# A nanobody against a winged helix-turn-helix regulator from Pyramidobacter porci

The surface this nanobody covers spans two kinds of structure: helices that mix charged side chains with nonpolar ones, and an adjoining stretch of strand. The target is a winged helix-turn-helix transcriptional regulator from Pyramidobacter porci. Every structure and binding change described here is computed, not measured.

Target sequence: MEHLVLFKALADGTRLKIVRLLLEHRRCVRALARELELSEAAVSQHLKVLREADIVIGQRRGYFMHYDVDRRTLQDLARGIGDLGAVGRACPPDERSCPNAGARCRSDFSTDDGRETKEERQ

Starting nanobody: QVQLVESGGGSVQPGESLRLSCQASGRDSDLRLFAWYRQAPGKQRELVARIYRVLYTYYGDSAWGRFTISRDNTRNTVYLQMTSLNVEDTAVYYCNGEKREFDDDPEEYNYWGRGTQVTVSS

Predicted complex (target, then binder):
Amino acid sequence: MEHLVLFKALADGTRLKIVRLLLEHRRCVRALARELELSEAAVSQHLKVLREADIVIGQRRGYFMHYDVDRRTLQDLARGIGDLGAVGRACPPDERSCPNAGARCRSDFSTDDGRETKEERQ
Amino acid sequence: QVQLVESGGGSVQPGESLRLSCQASGRDSDLRLFAWYRQAPGKQRELVARIYRVLYTYYGDSAWGRFTISRDNTRNTVYLQMTSLNVEDTAVYYCNGEKREFDDDPEEYNYWGRGTQVTVSS
Repeated sequence: MEHLVLFKALADGTRLKIVRLLLEHRRCVRALARELELSEAAVSQHLKVLREADIVIGQRRGYFMHYDVDRRTLQDLARGIGDLGAVGRACPPDERSCPNAGARCRSDFSTDDGRETKEERQ
Repeated sequence: QVQLVESGGGSVQPGESLRLSCQASGRDSDLRLFAWYRQAPGKQRELVARIYRVLYTYYGDSAWGRFTISRDNTRNTVYLQMTSLNVEDTAVYYCNGEKREFDDDPEEYNYWGRGTQVTVSS
């Protein structure tokens, strides 16, 4: 649930391009608008989404606001995705309530042969 | 500008729990992220946990599975629930916070509390 905002912010072709451009070096809105062939207003709306998701940060340098990616946000998300793929399997609560009722979970005391009956805990 | 004040430190026995709190106050104290760091005698400061405004979390290796970071955005407060404490957890714990945008001096976007001592001894 917590990571949903980050995924939604990155689930846009234009925002991914903005992130890639900002990973090369920080840029102001005008530079992004030129590179993407978008209005400054459109880019500002995309930047707002990225800032609210904590992916992009702004830094004032003199009279201009420059934007950059917080790489920690991306790195923390990547680790979270990796951890999600490593979640262990759970036993079905009742095999008769599921179409794959022949399967069994691999337990902590795993059987030597998981092909016949298999309980998975990961 | 922003002041961070930790509380909840103290002395406990191995296996016990402690909950640390950090209150952010001052102008622009709606911070984009909080973190807990710790520093044991003779060691470098290390990241314990980080939490973003959107409540996404990251845990350092020393905290994984035992500590929980949380935040209350309406109260500008971050918490660290520590369980199963052991003597290696003895350290000064520091609250850290970062602004959403950096208007001036880069040193003014990253704030540190003075720390709270946690001592685990039998």

Numbering runs sequentially along each chain, without an antibody scheme. Initially, the binder's CDR2 lies against the helices around target Leu6, Arg72 and Asp76, CDR1 reaches target Ile57 and Asp70, and CDR3 follows the strand from target Ile57 to Arg60. Each candidate is made from and compared with the template, the best design so far. Mutations are always in the binder.

1. With R50Y, predicted binding drops sharply. In the template, CDR2's Arg50 forms a salt bridge with target Asp76 and rests against target Arg72 despite their like charges. The candidate cannot be placed reliably, so its contacts are unknown. Tyrosine cannot supply the positive charge, which is a plausible cause.

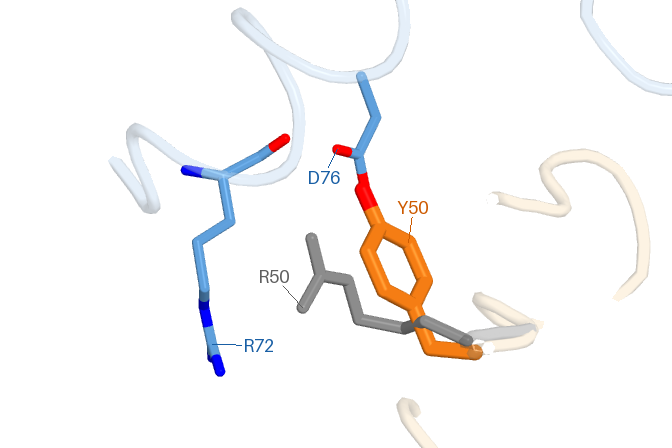
R50Y near target Arg72 and Asp76, overlaid on the template's pose, with the old side chain gray, the new one orange and target residues blue. Each close-up shows one of several predicted models, with close polar atoms joined by dashes; a bond that most other predictions lack is treated as absent in the text.

2. The Y56D candidate loses predicted strength against the template. CDR2's Tyr56 touches target His3, Leu6, Asp76 and Leu77, and hydrogen-bonds to the Asp76 backbone. No dependable pose emerges with aspartate. A negative charge probably sits poorly between two leucines and another acid.

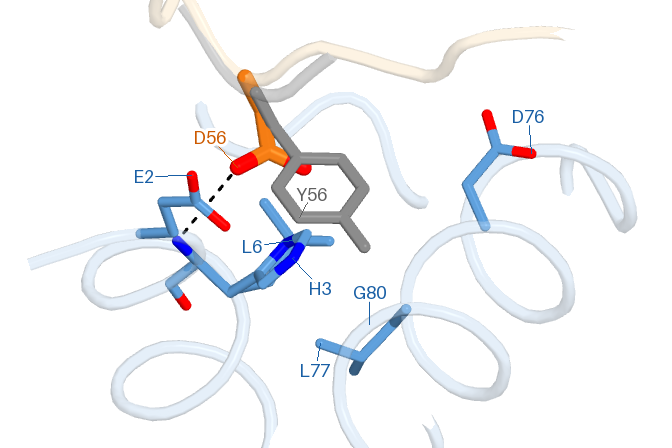
Y56D with target His3, Leu6, Asp76 and Leu77.

3. Y56L amounts to a large predicted improvement. Leucine gives up the hydrogen bond and the contact with target Leu6, but keeps His3, Asp76 and Leu77 and adds Thr73. Nearby, binder Tyr52 reaches target Arg72, and binder Val54 trades target Val5 for Leu6 and Ala53. A smaller nonpolar side chain seems to let CDR2 settle more snugly. This candidate becomes the template.

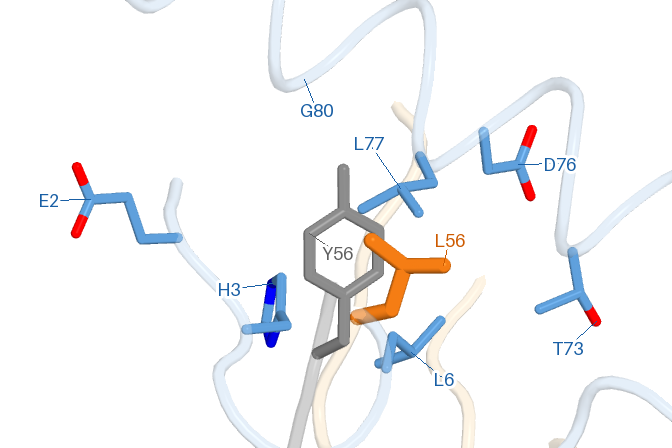
Y56L among target His3, Leu6, Thr73, Asp76 and Leu77.

4. The modelled interface with Y58H is likely as good as the template's. CDR2's Tyr58 lies against target Asp76 and Arg79, and histidine keeps both neighbours while hydrogen-bonding to each. The added bonds bring no evident gain, perhaps because these charged groups bond just as well with water. The template keeps tyrosine.

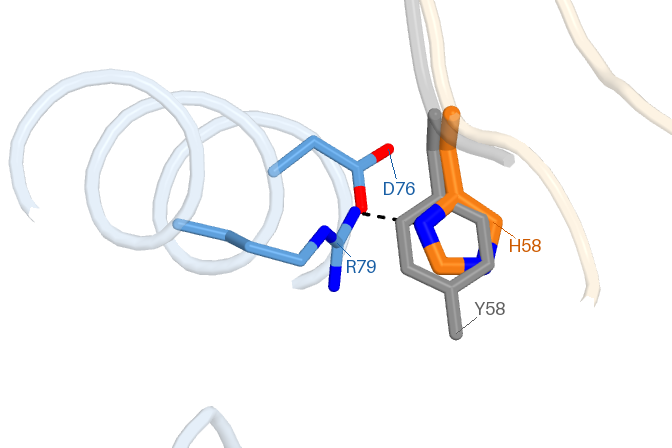
Y58H beside target Asp76 and Arg79.

5. With Y58L, computed binding falls. Leucine still touches target Asp76 and Arg79, but binder Tyr52 loses its contact with target Arg72. Since tyrosine and histidine perform alike here, a flat ring with some polarity may suit this charged pair better than a branched hydrocarbon does.

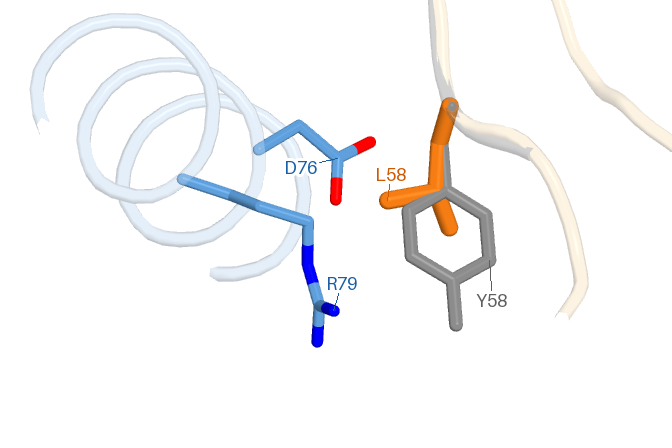
Y58L with target Asp76 and Arg79, the template overlaid on the candidate's pose.

6. The R50N candidate is predicted to bind much more weakly than the template. Asparagine is short and neutral, so it cannot reproduce arginine's salt bridge to target Asp76, and the pose is again uncertain. With both an aromatic and a small polar replacement faring badly, arginine's charge and reach appear important.

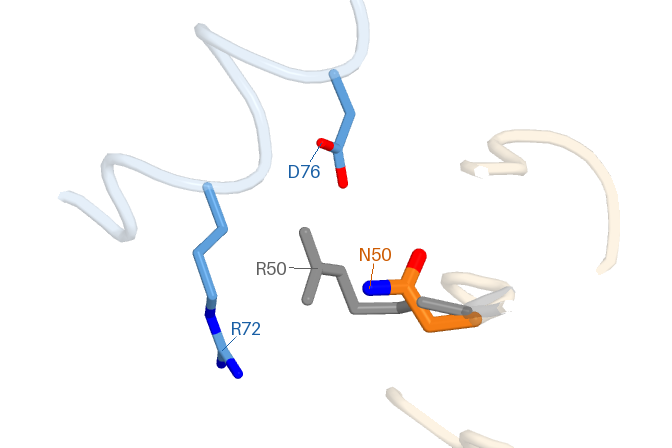
R50N near target Arg72 and Asp76, overlaid on the template's pose.

7. R32Y+R53H+F102D is a large predicted setback. In the template, binder Arg32 pairs with target Asp70, binder Arg53 pairs with target Asp54, and binder Phe102 covers target Ile57 and Gln59. The candidate has no trustworthy placement. Removing two salt bridges and putting an acid beside isoleucine could each hurt, but their effects cannot be separated.

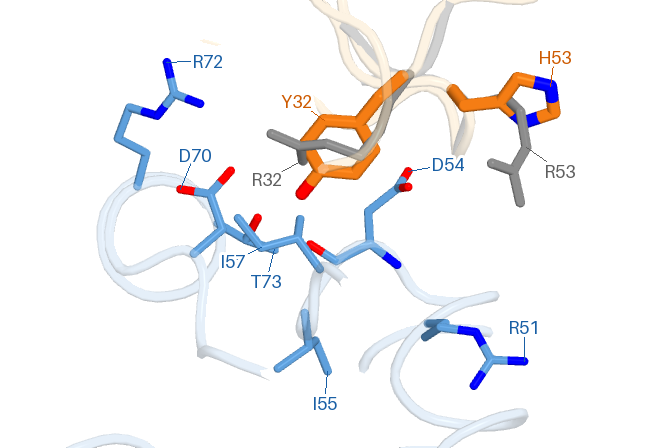
R32Y and R53H near target Asp54, Ile57, Asp70 and Arg72, overlaid on the template's pose.

8. The predicted interface with L33G+D103L is likely far worse than the template's. CDR1's Leu33 only grazes target Arg72, and glycine makes no lasting contact. In CDR3, Asp103's backbone hydrogen bond to target Gln59 gives way to leucine contacts with target Ile57, Asp68 and Asp70. Binder Arg32 loses target Ile57, and binder Tyr52 loses target Asp54. Either mutation might be disturbing the loops.

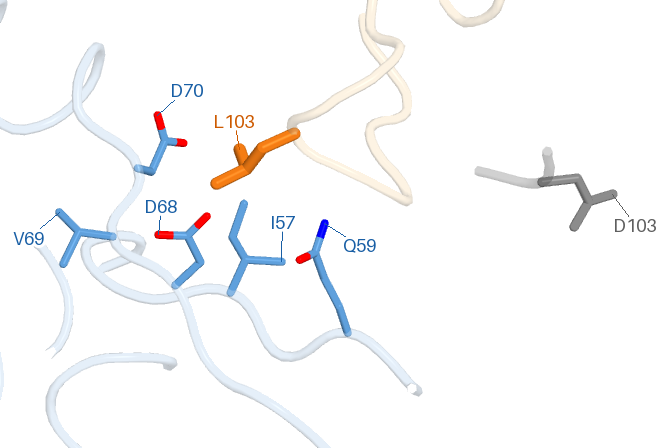
D103L with target Ile57, Gln59, Asp68 and Asp70, the template overlaid on the candidate's pose.

9. With V54E, modelled binding falls steeply. CDR2's Val54 nestles against target Leu6, Ala53 and Asp54, with a backbone hydrogen bond to Asp54. Glutamate touches only target Val5 and Leu6, while binder Tyr52 and Leu56 lose target Arg72 and Thr73, respectively. A long acid probably fits badly in a largely nonpolar spot bordered by aspartate.

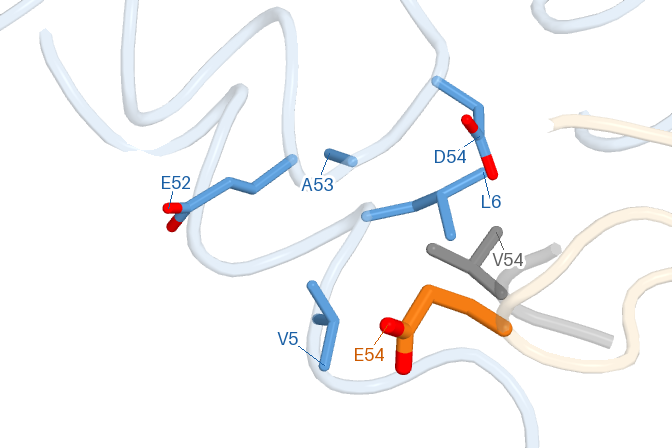
V54E with target Val5, Leu6, Ala53 and Asp54.

10. The D104E+P106S candidate gains predicted strength over the template. CDR3's Asp104 rests against target Arg61, whereas glutamate forms a salt bridge with target Arg26 and a backbone-to-backbone hydrogen bond with target Arg60. Neither proline nor serine at binder position 106 holds a steady contact. Glutamate's extra reach is an attractive explanation, though serine may help by freeing the loop. Both mutations enter the template.

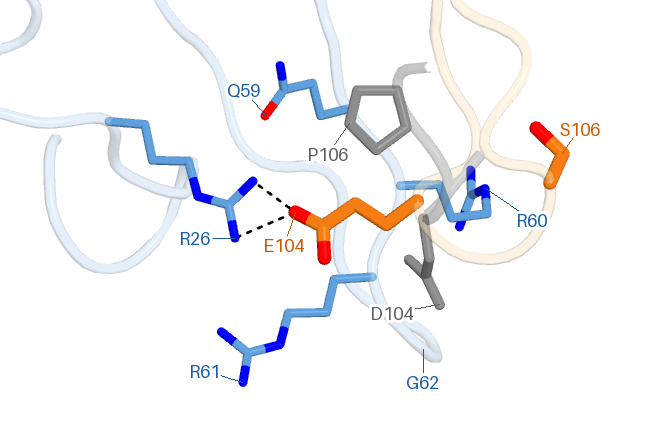
D104E and P106S near target Arg26, Arg60 and Arg61.

11. Y52K comes out as a major predicted setback. CDR2's Tyr52 touches target Asp54, Arg72, Thr73 and Asp76, hydrogen-bonding to Asp76 and to the backbones of Arg72 and Thr73. Lysine keeps Asp54 and Thr73 and finds a salt bridge with target Asp70, but loses Asp76 and brings positive charge near Arg72. The new ion pair apparently cannot replace a broad ring with a well-placed hydroxyl.

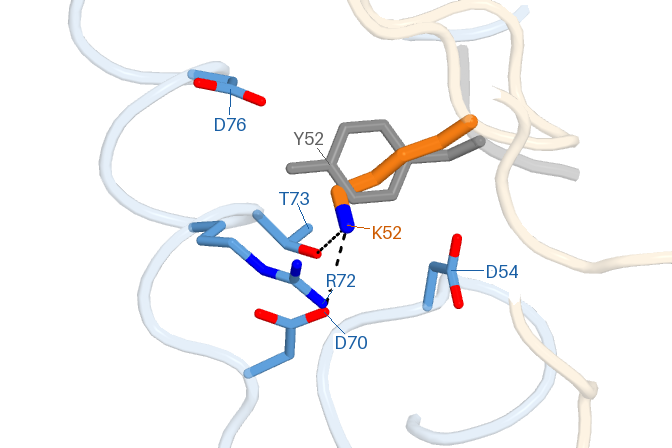
Y52K among target Asp54, Asp70, Arg72, Thr73 and Asp76.

12. The computed interface with Y58H+K99P+F102I is likely better than the template's. Binder His58 again hydrogen-bonds to target Asp76 and Arg79, and position 99 has no steady contact before or after. Like phenylalanine, binder Ile102 covers target Ile57 and Gln59 and pairs its backbone with target Gly58 and Arg60. The contacts do not explain the gain. Proline may stiffen CDR3, or isoleucine may favor a strand-like shape. All three mutations carry forward.

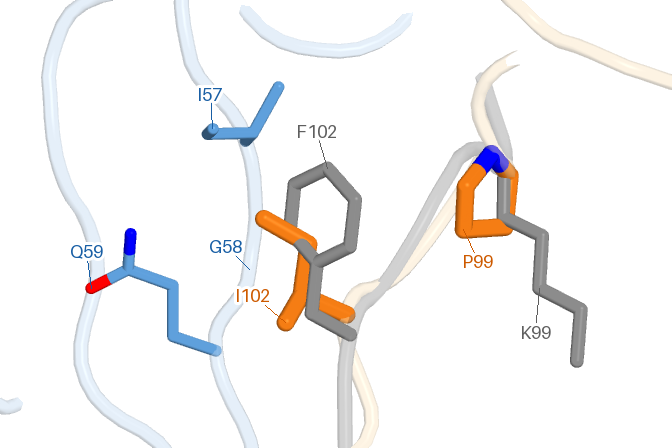
F102I and K99P near target Ile57, Gly58 and Gln59.

13. With R32Y+V54T+I102F, predicted binding declines. Binder Tyr32 replaces the salt bridge to target Asp70 with hydrogen bonds to Asp70, Thr73 and the Asp54 backbone. Binder Thr54 keeps valine's contacts and adds a hydrogen bond to target Asp54. Binder Phe102 lacks the backbone bond to target Gly58. No single mutation can be blamed, but extra hydrogen bonds do not ensure a better prediction.

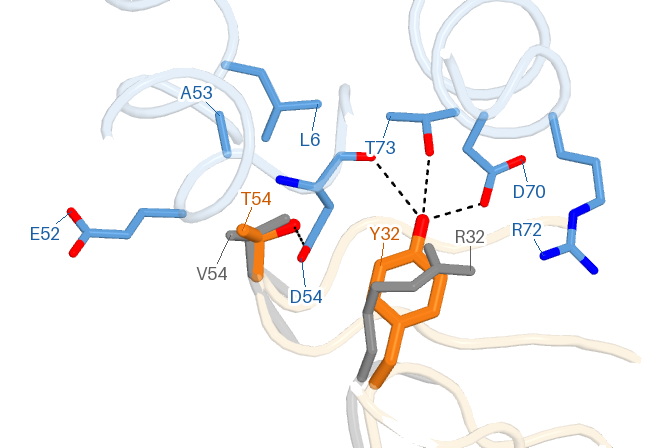
R32Y and V54T with target Leu6, Ala53, Asp54, Asp70 and Thr73.

14. The R53T+H58F+I102Y candidate loses modelled strength against the template. Binder Thr53 preserves the backbone hydrogen bond to target Asp54, and binder Tyr102 preserves isoleucine's strand contacts. Binder Phe58 touches target Asp76 and Arg79 without histidine's hydrogen bonds. With so little changed at the interface, the contacts leave the cause unresolved.

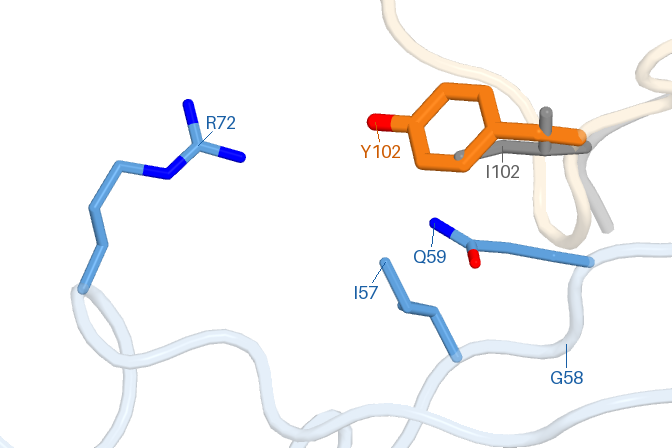
I102Y with target Ile57, Gly58, Gln59 and Arg72.

15. Y59A is a neutral change in the prediction. CDR2's Tyr59 only brushes target Arg79, and alanine has no persistent contact. Losing the whole ring at no clear cost suggests that this position is peripheral. The template is unchanged.

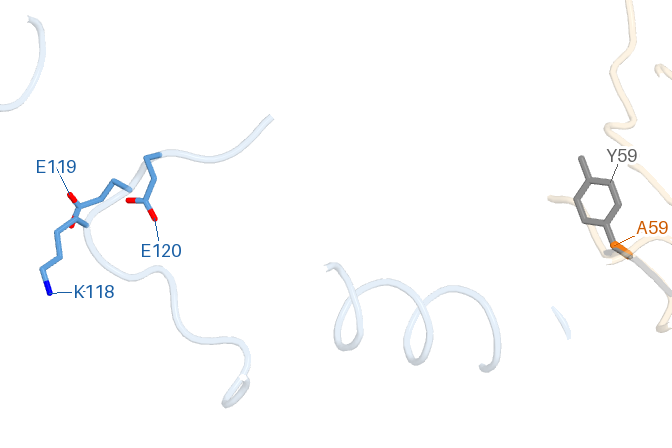
Y59A with target Lys118, Glu119 and Glu120.

16. The predicted interface with L33A+Y59H+I102E is likely much worse than the template's. Binder Ala33 loses a faint contact with target Arg72, while binder His59 still skims target Arg79. Binder Glu102 keeps the strand contacts and adds a hydrogen bond to target Gln59. However, binder Tyr52 loses its hold on target Thr73 and the Arg72 backbone. Leu33 may support Tyr52, whose contacts also shift in candidate 8, or an acid beside target Ile57 may be costly.

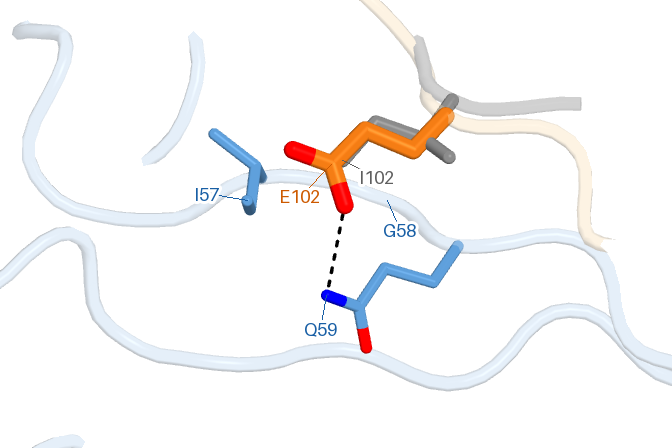
I102E with target Ile57, Gly58 and Gln59.

17. With R32L, computed binding weakens. CDR1's Arg32 lies against target Ile57 and forms a salt bridge with target Asp70, whereas leucine touches only target Asp54. Binder Tyr52 also loses its hydrogen bonds to the target's Arg72 and Thr73 backbones. This single mutation suggests that arginine is worth keeping despite its closeness to target Arg72, perhaps because it also steadies CDR2.

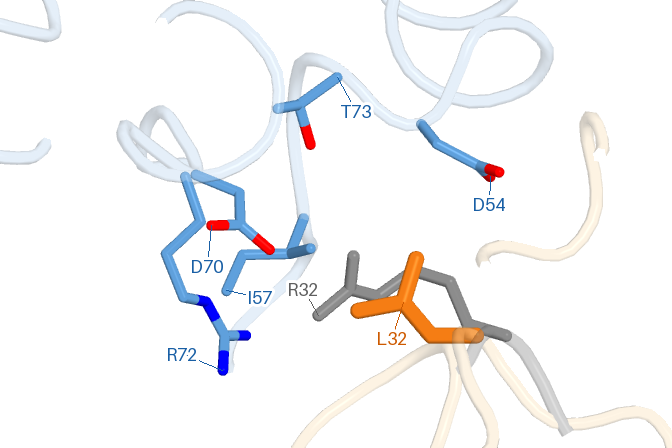
R32L with target Asp54, Ile57, Asp70, Arg72 and Thr73.

18. The H58Y candidate keeps the template's predicted strength. Tyrosine lies against target Asp76 and Arg79 without histidine's hydrogen bonds. This mirrors candidate 4 and suggests that the gain in candidate 12 comes from K99P, F102I or both. The template retains histidine.

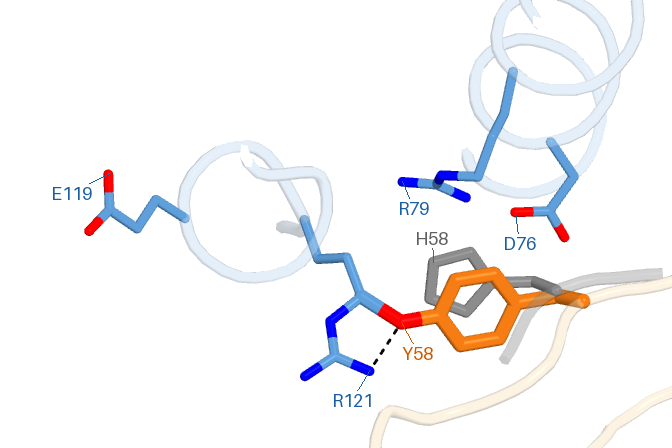
H58Y with target Asp76 and Arg79.

The best design overall is candidate 12, which carries Y56L+Y58H+K99P+F102I+D104E+P106S. Its modelled interface is confident, and its predicted binding is far better than the starting nanobody's.

Final nanobody: QVQLVESGGGSVQPGESLRLSCQASGRDSDLRLFAWYRQAPGKQRELVARIYRVLLTHYGDSAWGRFTISRDNTRNTVYLQMTSLNVEDTAVYYCNGEPREIDEDSEEYNYWGRGTQVTVSS

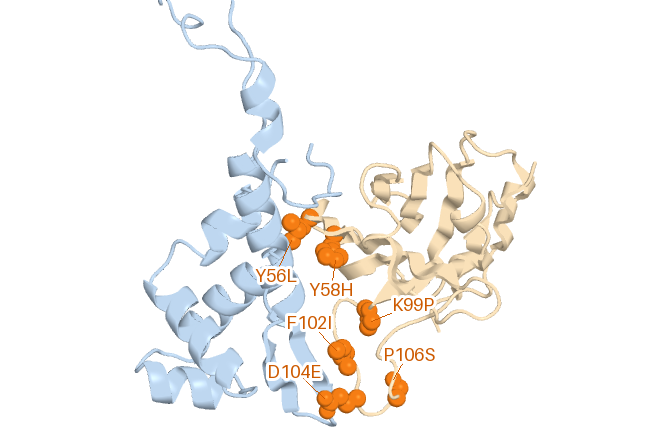
The final complex, with the target pale blue, the binder pale orange and side chains that differ from the start as orange spheres.

On the helical side of this target, the predictions favor binder Tyr52 spread across target Asp54, Arg72, Thr73 and Asp76. They also favor arginines at binder positions 50 and 32, paired with target Asp76 and Asp70. The patch around target Leu6, Ala53 and Leu77 suits modest nonpolar side chains, namely binder Val54 and Leu56. Binder position 58 accepts histidine or tyrosine, and position 59 can do without its ring.

Along the strand, the favored CDR3 pairs its backbone with target Gly58 and Arg60, lays Ile102 over target Ile57, and extends Glu104 to target Arg26. Pro99 and Ser106 accompany these residues, although none of the four is tested alone.

The predictions argue against acids at binder positions 54 and 56, lysine at 52, leucine at 58, and replacing Arg32 or Arg50. Shrinking Leu33 or placing an acid at 102 also looks risky, though that evidence comes only from combined mutations. Added hydrogen bonds and salt bridges are poor guides on their own, so check whether a mutation preserves Tyr52's contacts and the fit of the loops around it.